Researcher: How can a nanobody grip a surface that mixes charged side chains, nonpolar patches and exposed backbone? That is the problem posed by BolA-like protein 3 from an unclassified Panagrolaimus.

Target sequence: MLSLIHKSLFQIRQCSTKALSEDEKAIAKKLLEKFPNAKHINAEDISGGCGTMYRIQIETPEFSGKLKVQQHKMVTDCLQDDIKKWHGLVIETVNPKP

Starting nanobody: QVQLQESGGGLVQAGGSLRLSCTASGRTDSLLTMGWFRQAPGKDREFVAAILWNGQTLDNAGSVKGRFTISRDNAKNTVYLQMNSLKPEDTAVYYCAASKNVTRYRAEYYDYWGQGTQVTVSS

This is the structural model for those sequences.
């Protein structure tokens, strides 16, 4: 357990960021296709360029009237195949301002 | 690391047209959104239109109702705002803005701003 965690953290500093810029855009595009009325989408690799940990921030009217757990599930359902490749995920859902 | 330069502003009669241009330079490959805001005297800054890297657009349907069209020339890193059927209430300073994120109308999500270009519509 600890050695696998240390290996993953150790590798973060050595990863290329070039391909990850394209991967971040691809995630943002997939989210926009699922949530076409989204007011803001940020998909950010937080693994130092390794593409294994992502922060997703999304503001969309489709979240209105739903619990945070439901909102997060909508995001994870959209990204289920991508999440299989990741070691971590941070989701921040925001209701649009009136 | 990104600079935005607007052009095309000026004085025009009501009912006329203008085309604004905004050219981005620097590290432009990181930009996902470019757009236009405006600020009339004594008013808050108002979203006008935005275009995503993939060509999708959004405009302020309440204030511009199909009179303004945003477009993009990716080869020139340039965004255009075609303004038709201009009204005196369109008089404002128009600002180009750009973001690293997918965003739409919230000015706080735009990372880079131009200096603005004045548009004056006479009655």
């Amino acid at each position: 357990m600890l050695s696998l965690i240390h290996k993953s953290l150790f590798q973060i500093r050595q990863c290329s960021t070039k391909a990850l810029s394209e991967d971040e855009k691809a995630i943002a595009k997939k989210l926009l296709e699922k949530f076409p009325n989204a007011k803001h989408i940020n998909a950010e690799d937080i693994s130092g360029g390794c593409g294994t940990m992502y922060r997703i921030q999304i503001e969309t009217p489709e979240f209105s009237g739903k619990l945070k757990v439901q909102q997060h599930k909508m995001v994870t359902d959209c990204l289920q195949d991508d999440i299989k490749k990741w070691h971590g995920l941070v989701i921040e859902t925001v209701n649009p301002k009136p | 690391q990104v600079q935005l330069q607007e052009s095309g502003g000026g004085l025009v009669q009501a009912g006329g047209s203008l085309r604004l241009s905004c050219t981005a330079s620097g590290r432009t490959d990181s930009l996902l959104t470019m757009g236009w805001f405006r600020q009339a005297p004594g008013k808050d800054r108002e979203f006008v239109a935005a275009i995503l890297w993939n060509g999708q657009t959004l405009d302020n349907a309440g204030s511009v109702k199909g009179r303004f069209t945003i477009s993009r020339d990716n080869a020139k890193n340039t965004v255009y705002l075609q303004m038709n059927s201009l009204k005196p209430e369109d008089t404002a300073v128009y600002y180009c803005a750009a973001s690293k994120n997918v965003t739409r109308y919230r000015a706080e999500y735009y990372d880079y701003w131009g200096q603005g270009t004045q548009v004056t519509v006479s009655s």

Modeller: All structures and binding changes here come from computation, not measurement. Numbering is sequential along each chain. The binder's CDR1 and CDR2 meet a target helix bearing K25 and K29, while CDR3 runs along the strand from K39 to N42. Each variant is compared with the parent sequence, the best design so far.

Researcher: What happens with Q to F at position 56, R to Y at position 104 and R to F at position 106?

Modeller: The variant scores below the parent and cannot be placed reliably. In the parent's CDR3, R104 hydrogen-bonds to the backbone of target P36 and A38, and R106 forms a salt bridge with target E59. Q56, in CDR2, only grazes target L32. Losing the arginines' polar contacts may matter, but no mutation is isolated.

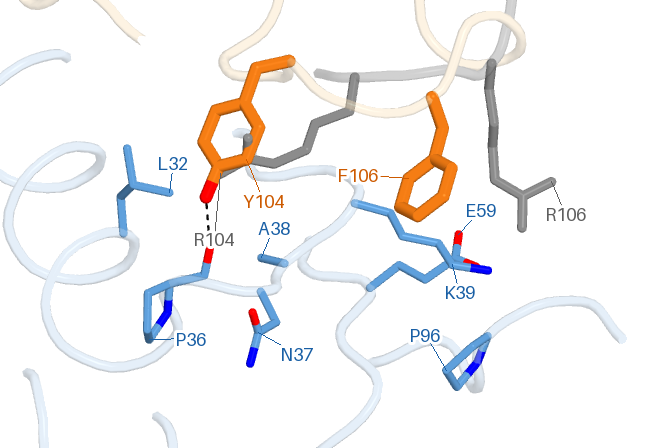
R to Y at position 104 and R to F at position 106 near target P36, A38, K39 and E59, with old side chains gray, new ones orange and target residues blue. Each close-up shows one of several predicted models, with close polar atoms joined by dashes; the discussion ignores those that don't recur across predictions.

Researcher: And T to Y at position 103, in CDR3?

Modeller: That is predicted to be severely damaging. The threonine only brushes target K39 and H40, yet tyrosine leaves the binding mode uncertain. Perhaps a large ring cannot fit so near the strand.

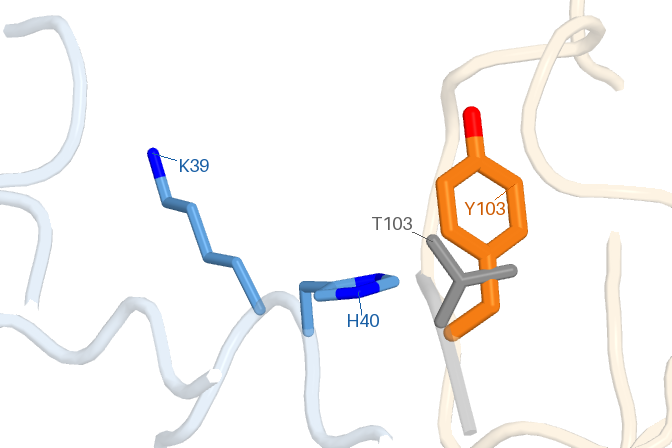
T to Y at position 103, with target K39 and H40.

Researcher: What about L to Y at position 32, L to K at position 52 and N to R at position 101?

Modeller: This is a much poorer predicted binder, with no dependable pose. Binder L32 in CDR1 rests against target K25, L52 in CDR2 skims target L32, and N101 in CDR3 lies against target H40 and N42. Added bulk or positive charge could be responsible.

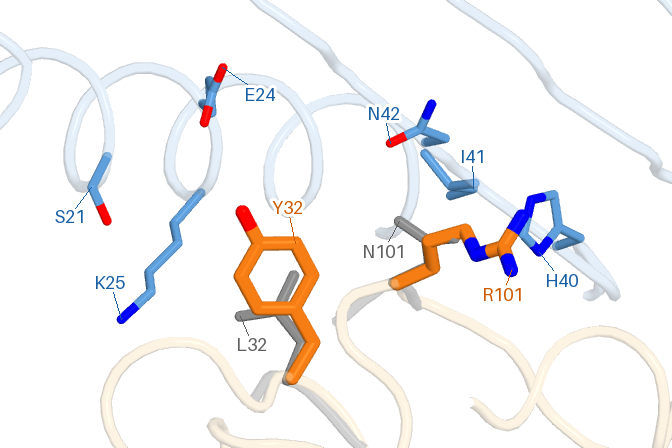
L to Y at position 32 and N to R at position 101, overlaid on the parent's pose near target K25, H40 and N42.

Researcher: How does Y to F at position 105 fare?

Modeller: It scores below the parent. This CDR3 tyrosine leans on target K39, and removing just its hydroxyl makes the pose unreliable. A polar tip may suit this spot, though the contacts show no hydrogen bond to explain it.

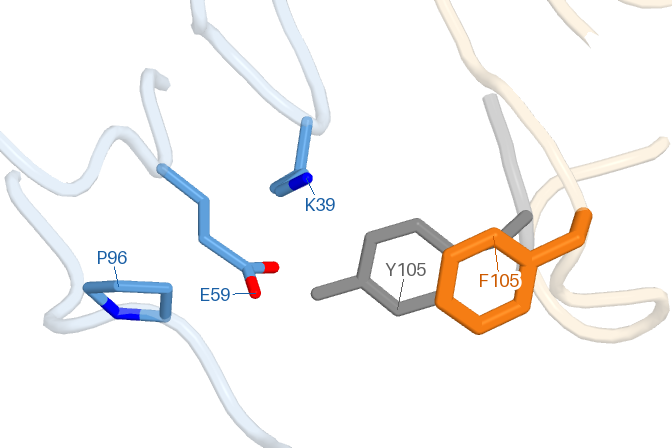
Y to F at position 105, with target K39, E59 and P96.

Researcher: Suppose we combine D to L at position 29, L to V at position 52 and Y to P at position 105?

Modeller: The combination is predicted to be damaging, and its placement is unclear. In the parent, the backbone of CDR1's D29 hydrogen-bonds to target K25. Leucine removes a negative charge near that lysine, valine shortens a peripheral side chain, and proline constrains CDR3. Any could contribute.

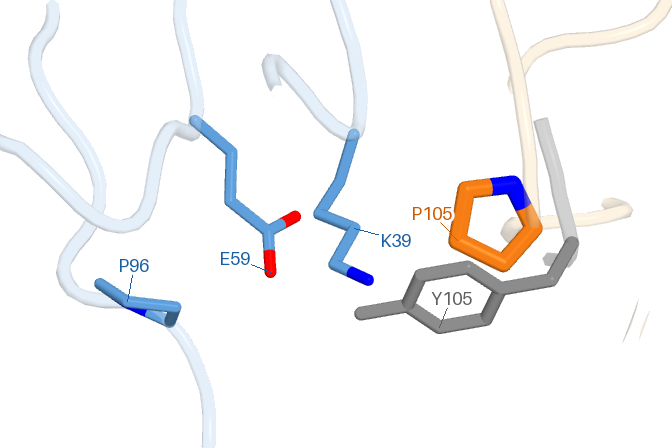
Y to P at position 105, with target K39, E59 and P96.

Researcher: What of L to N at position 52, R to E at position 104 and Y to D at position 109?

Modeller: The variant scores far below the parent and finds no settled pose. Glutamate cannot donate arginine's side-chain hydrogen bonds to the target backbone, and aspartate removes the CDR3 ring lying against target H40. Both are plausible costs, inseparable from the mutation at 52.

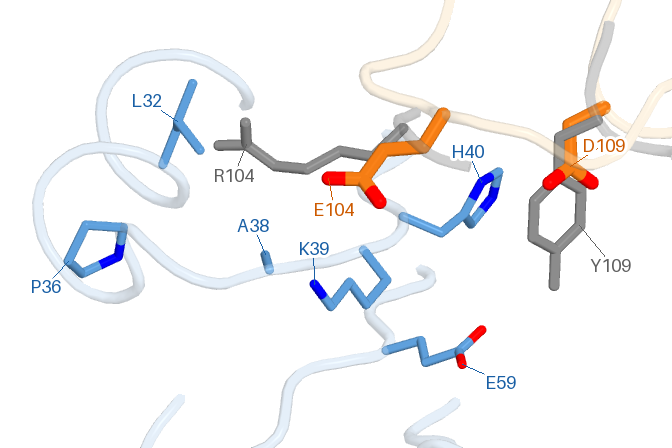
R to E at position 104 and Y to D at position 109, with target P36, A38, K39 and H40.

Researcher: And R to P at position 104 alone?

Modeller: The predicted damage is large, and the pose becomes uncertain. Besides reaching target P36 and A38, R104 pairs its backbone with that of target K39. Proline lacks both the long donor side chain and the backbone NH, so it probably disrupts this arrangement.

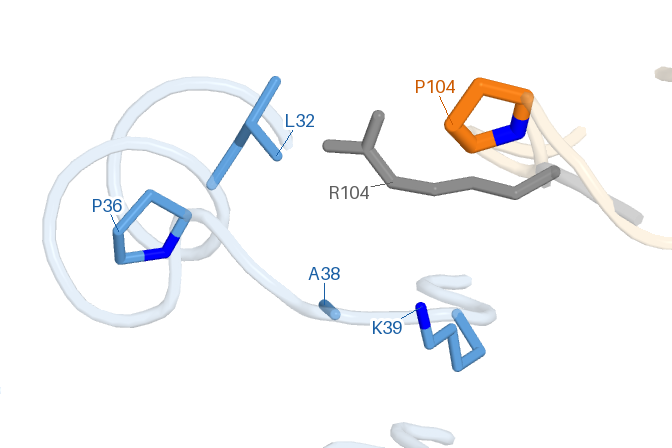
R to P at position 104, with target P36, A38 and K39.

Researcher: In CDR2, what does W to Y at position 53 do?

Modeller: It is predicted to be advantageous, and this variant becomes the parent sequence. Tryptophan lies against target K29, whereas tyrosine touches both K29 and L32. Binder Q56 also gains a hydrogen bond to the backbone of target P36, and N101 gains one to target N42. The smaller ring may let the loops settle closer.

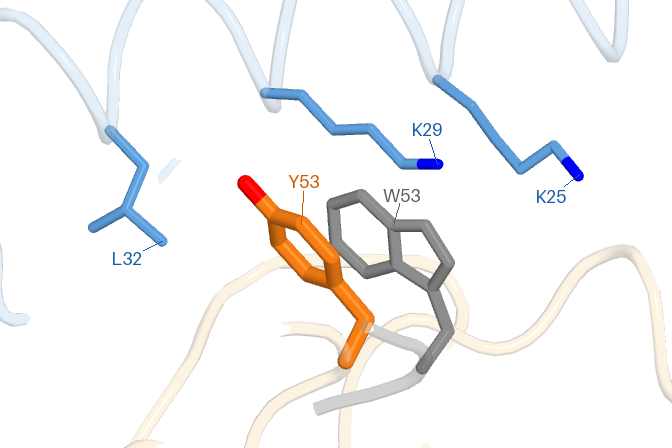
W to Y at position 53, with target K25, K29 and L32.

Researcher: Next, L to D at position 32?

Modeller: That gives a far poorer predicted binder, without a trustworthy pose. An acid near target K25 might seem attractive, but lysine also has a long hydrocarbon stem. Leucine can cover that stem, which a short, charged aspartate probably cannot.

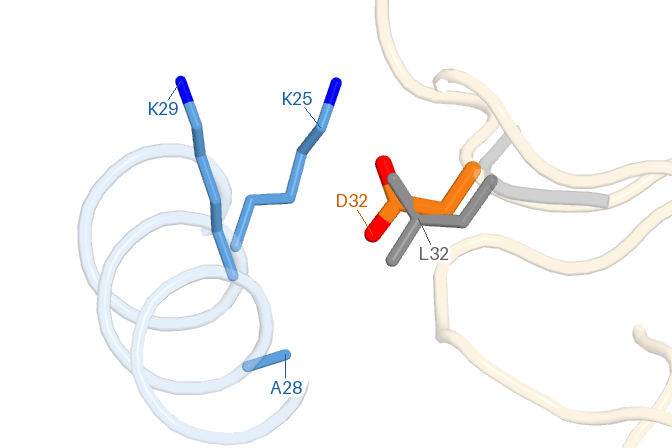
L to D at position 32, with target K25, A28 and K29.

Researcher: What about Q to P at position 56?

Modeller: It scores well below the parent. Glutamine's hydrogen bond to the backbone of target P36 disappears, and proline makes no lasting contact with the target. Proline may also distort CDR2, so the lost bond need not be the whole explanation.

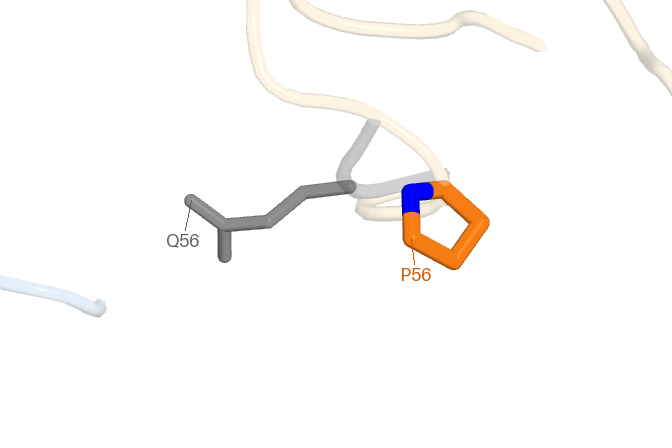
Q to P at position 56, with the parent overlaid on the new pose and no target residue near enough to draw.

Researcher: And L to Y at position 32, L to M at position 52 and Y to W at position 105?

Modeller: Together they are predicted to be very damaging, leaving the complex poorly defined. Larger rings replace the side chains beside target K25 and K39, so crowding is possible. Both variants with tyrosine at 32 fare badly, but each carries other mutations.

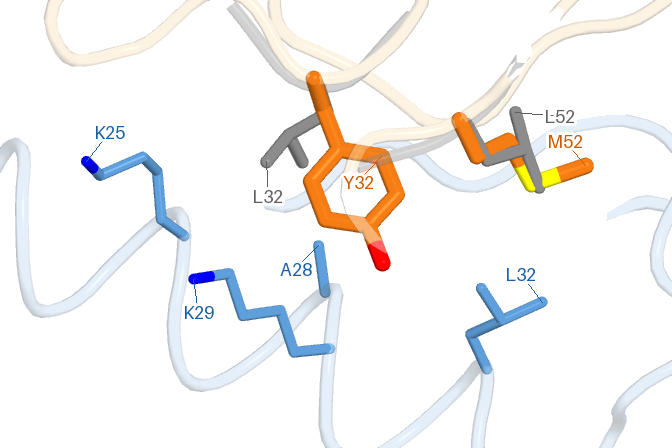
L to Y at position 32 and L to M at position 52, overlaid on the parent's pose near target K25, A28, K29 and L32.

Researcher: How about Y to R at position 53?

Modeller: This variant falls far below the parent in predicted binding and has no clear pose. The ring against target K29 and L32 gives way to a flexible cation, which probably fits less snugly and repels the lysine.

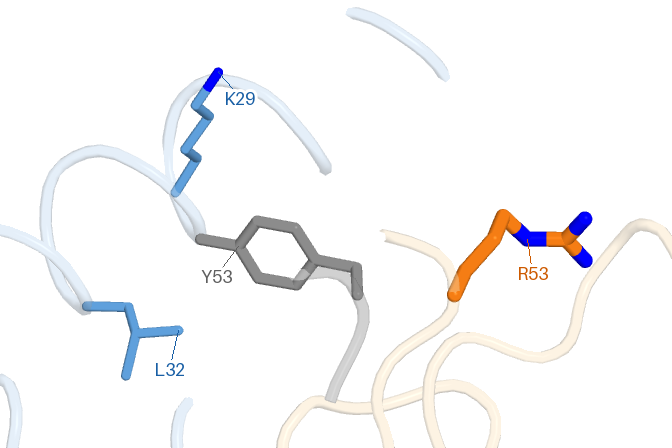
Y to R at position 53, with target K29 and L32.

Researcher: Then S to T at position 30, L to I at position 32 and Y to S at position 53?

Modeller: It is a much poorer predicted binder, with doubtful placement. Binder S30 in CDR1 only grazes target S21 and K25. Isoleucine changes the shape presented to K25, and serine removes the ring against target K29 and L32. That lost surface is a likely cost, though it is not tested alone.

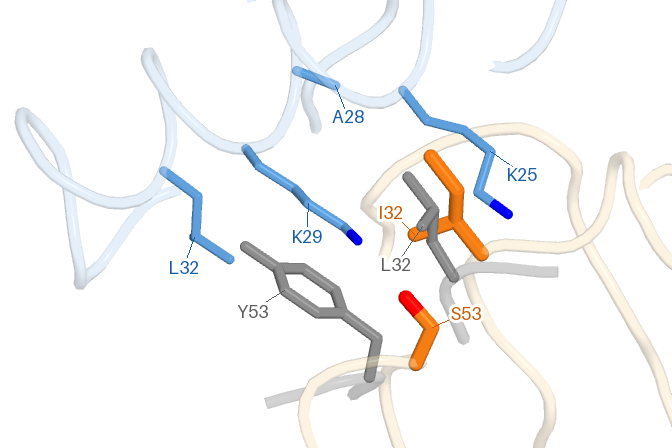
L to I at position 32 and Y to S at position 53, with target K25, A28, K29 and L32.

Researcher: What comes of L to M at position 32, N to D at position 54 and K to R at position 100?

Modeller: The variant scores above the parent and replaces it. Methionine extends the contact with target K25 to A28 and K29. In CDR2, where asparagine only skims target L32, D54 forms a salt bridge with target K29. In CDR3, R100 forms one with target E24, whereas lysine has no stable contact. Binder Y53 shifts to target K25, and Q56 trades its bond to target P36 for one to K29. Charge pairing and flexible packing probably help, but the credit cannot be divided.

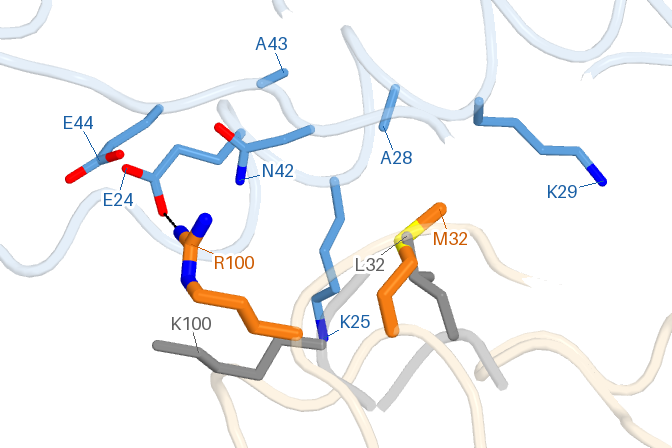
L to M at position 32 and K to R at position 100, with target E24, K25, A28 and K29.

Researcher: And Y to D at position 105?

Modeller: This mutation is predicted to be advantageous and joins the parent sequence. Tyrosine now only brushes target K39, as does aspartate, so direct contacts do not explain the gain. Attraction to the lysine at a distance is possible. Meanwhile, binder D29 leaves target S21 and K25 to touch A19 and pair backbones with L20, and M32 exchanges target A28 for L20.

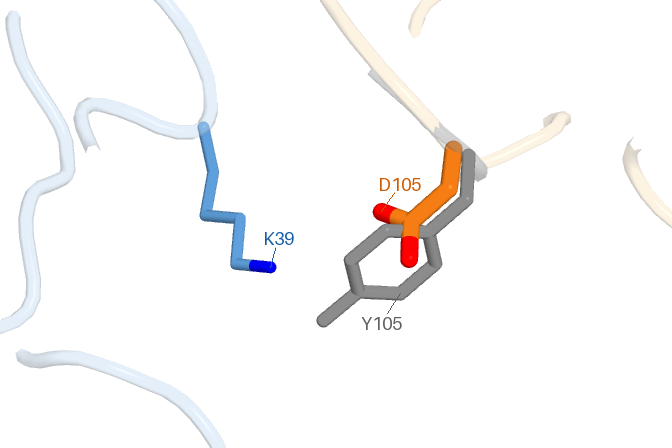
Y to D at position 105, with target K39.

Researcher: What does R to E at position 100 do?

Modeller: It makes a poorer predicted binder, so arginine stays. R100 lies against target S16 and L20, hydrogen-bonds to the backbone of K18 and pairs with E24. Glutamate keeps none of this and may be repelled by E24. The pose shifts, and binder D29 and M32 lose their hold on target A19 and L20.

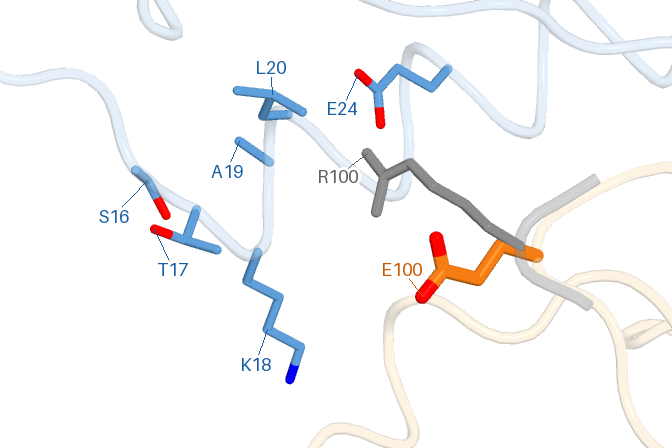
R to E at position 100, with target S16, K18, L20 and E24.

Researcher: Which design is best overall?

Modeller: The one carrying M32, Y53, D54, R100 and D105. It scores far above the starting nanobody, with a confidently predicted interface.

Final sequence: QVQLQESGGGLVQAGGSLRLSCTASGRTDSLMTMGWFRQAPGKDREFVAAILYDGQTLDNAGSVKGRFTISRDNAKNTVYLQMNSLKPEDTAVYYCAASRNVTRDRAEYYDYWGQGTQVTVSS

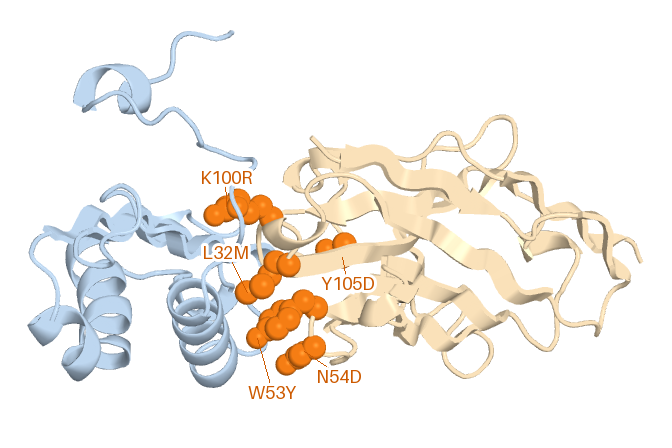
The final complex, with the target pale blue, the binder pale orange and side chains that differ from the start as orange spheres.

Researcher: So what does this target want from a binder?

Modeller: The predictions favor a CDR3 that follows the target strand, with N101 bonding to target H40 and N42, V102 pairing backbones with I41, a small residue at 103, and R104 reaching the backbone of P36 and A38. Nearby, binder R106 and E108 pair with target E59 and K97 respectively, and Y109 covers H40.

Around the helix, they favor a flexible nonpolar side chain at 32 against target L20 and K25, and tyrosine at 53 against K25 and K29. Complementary charges complete the modelled site, with R100 facing target E24 and D54 facing K29, although D54 and M32 are never tested alone. Aspartate also suits 105, near target K39.

They disfavor proline at 56 or 104, tyrosine at 103, phenylalanine at 105, aspartate at 32, arginine at 53 and glutamate at 100. An acid near a target lysine can help, but apparently not where it displaces nonpolar contact with that lysine's stem.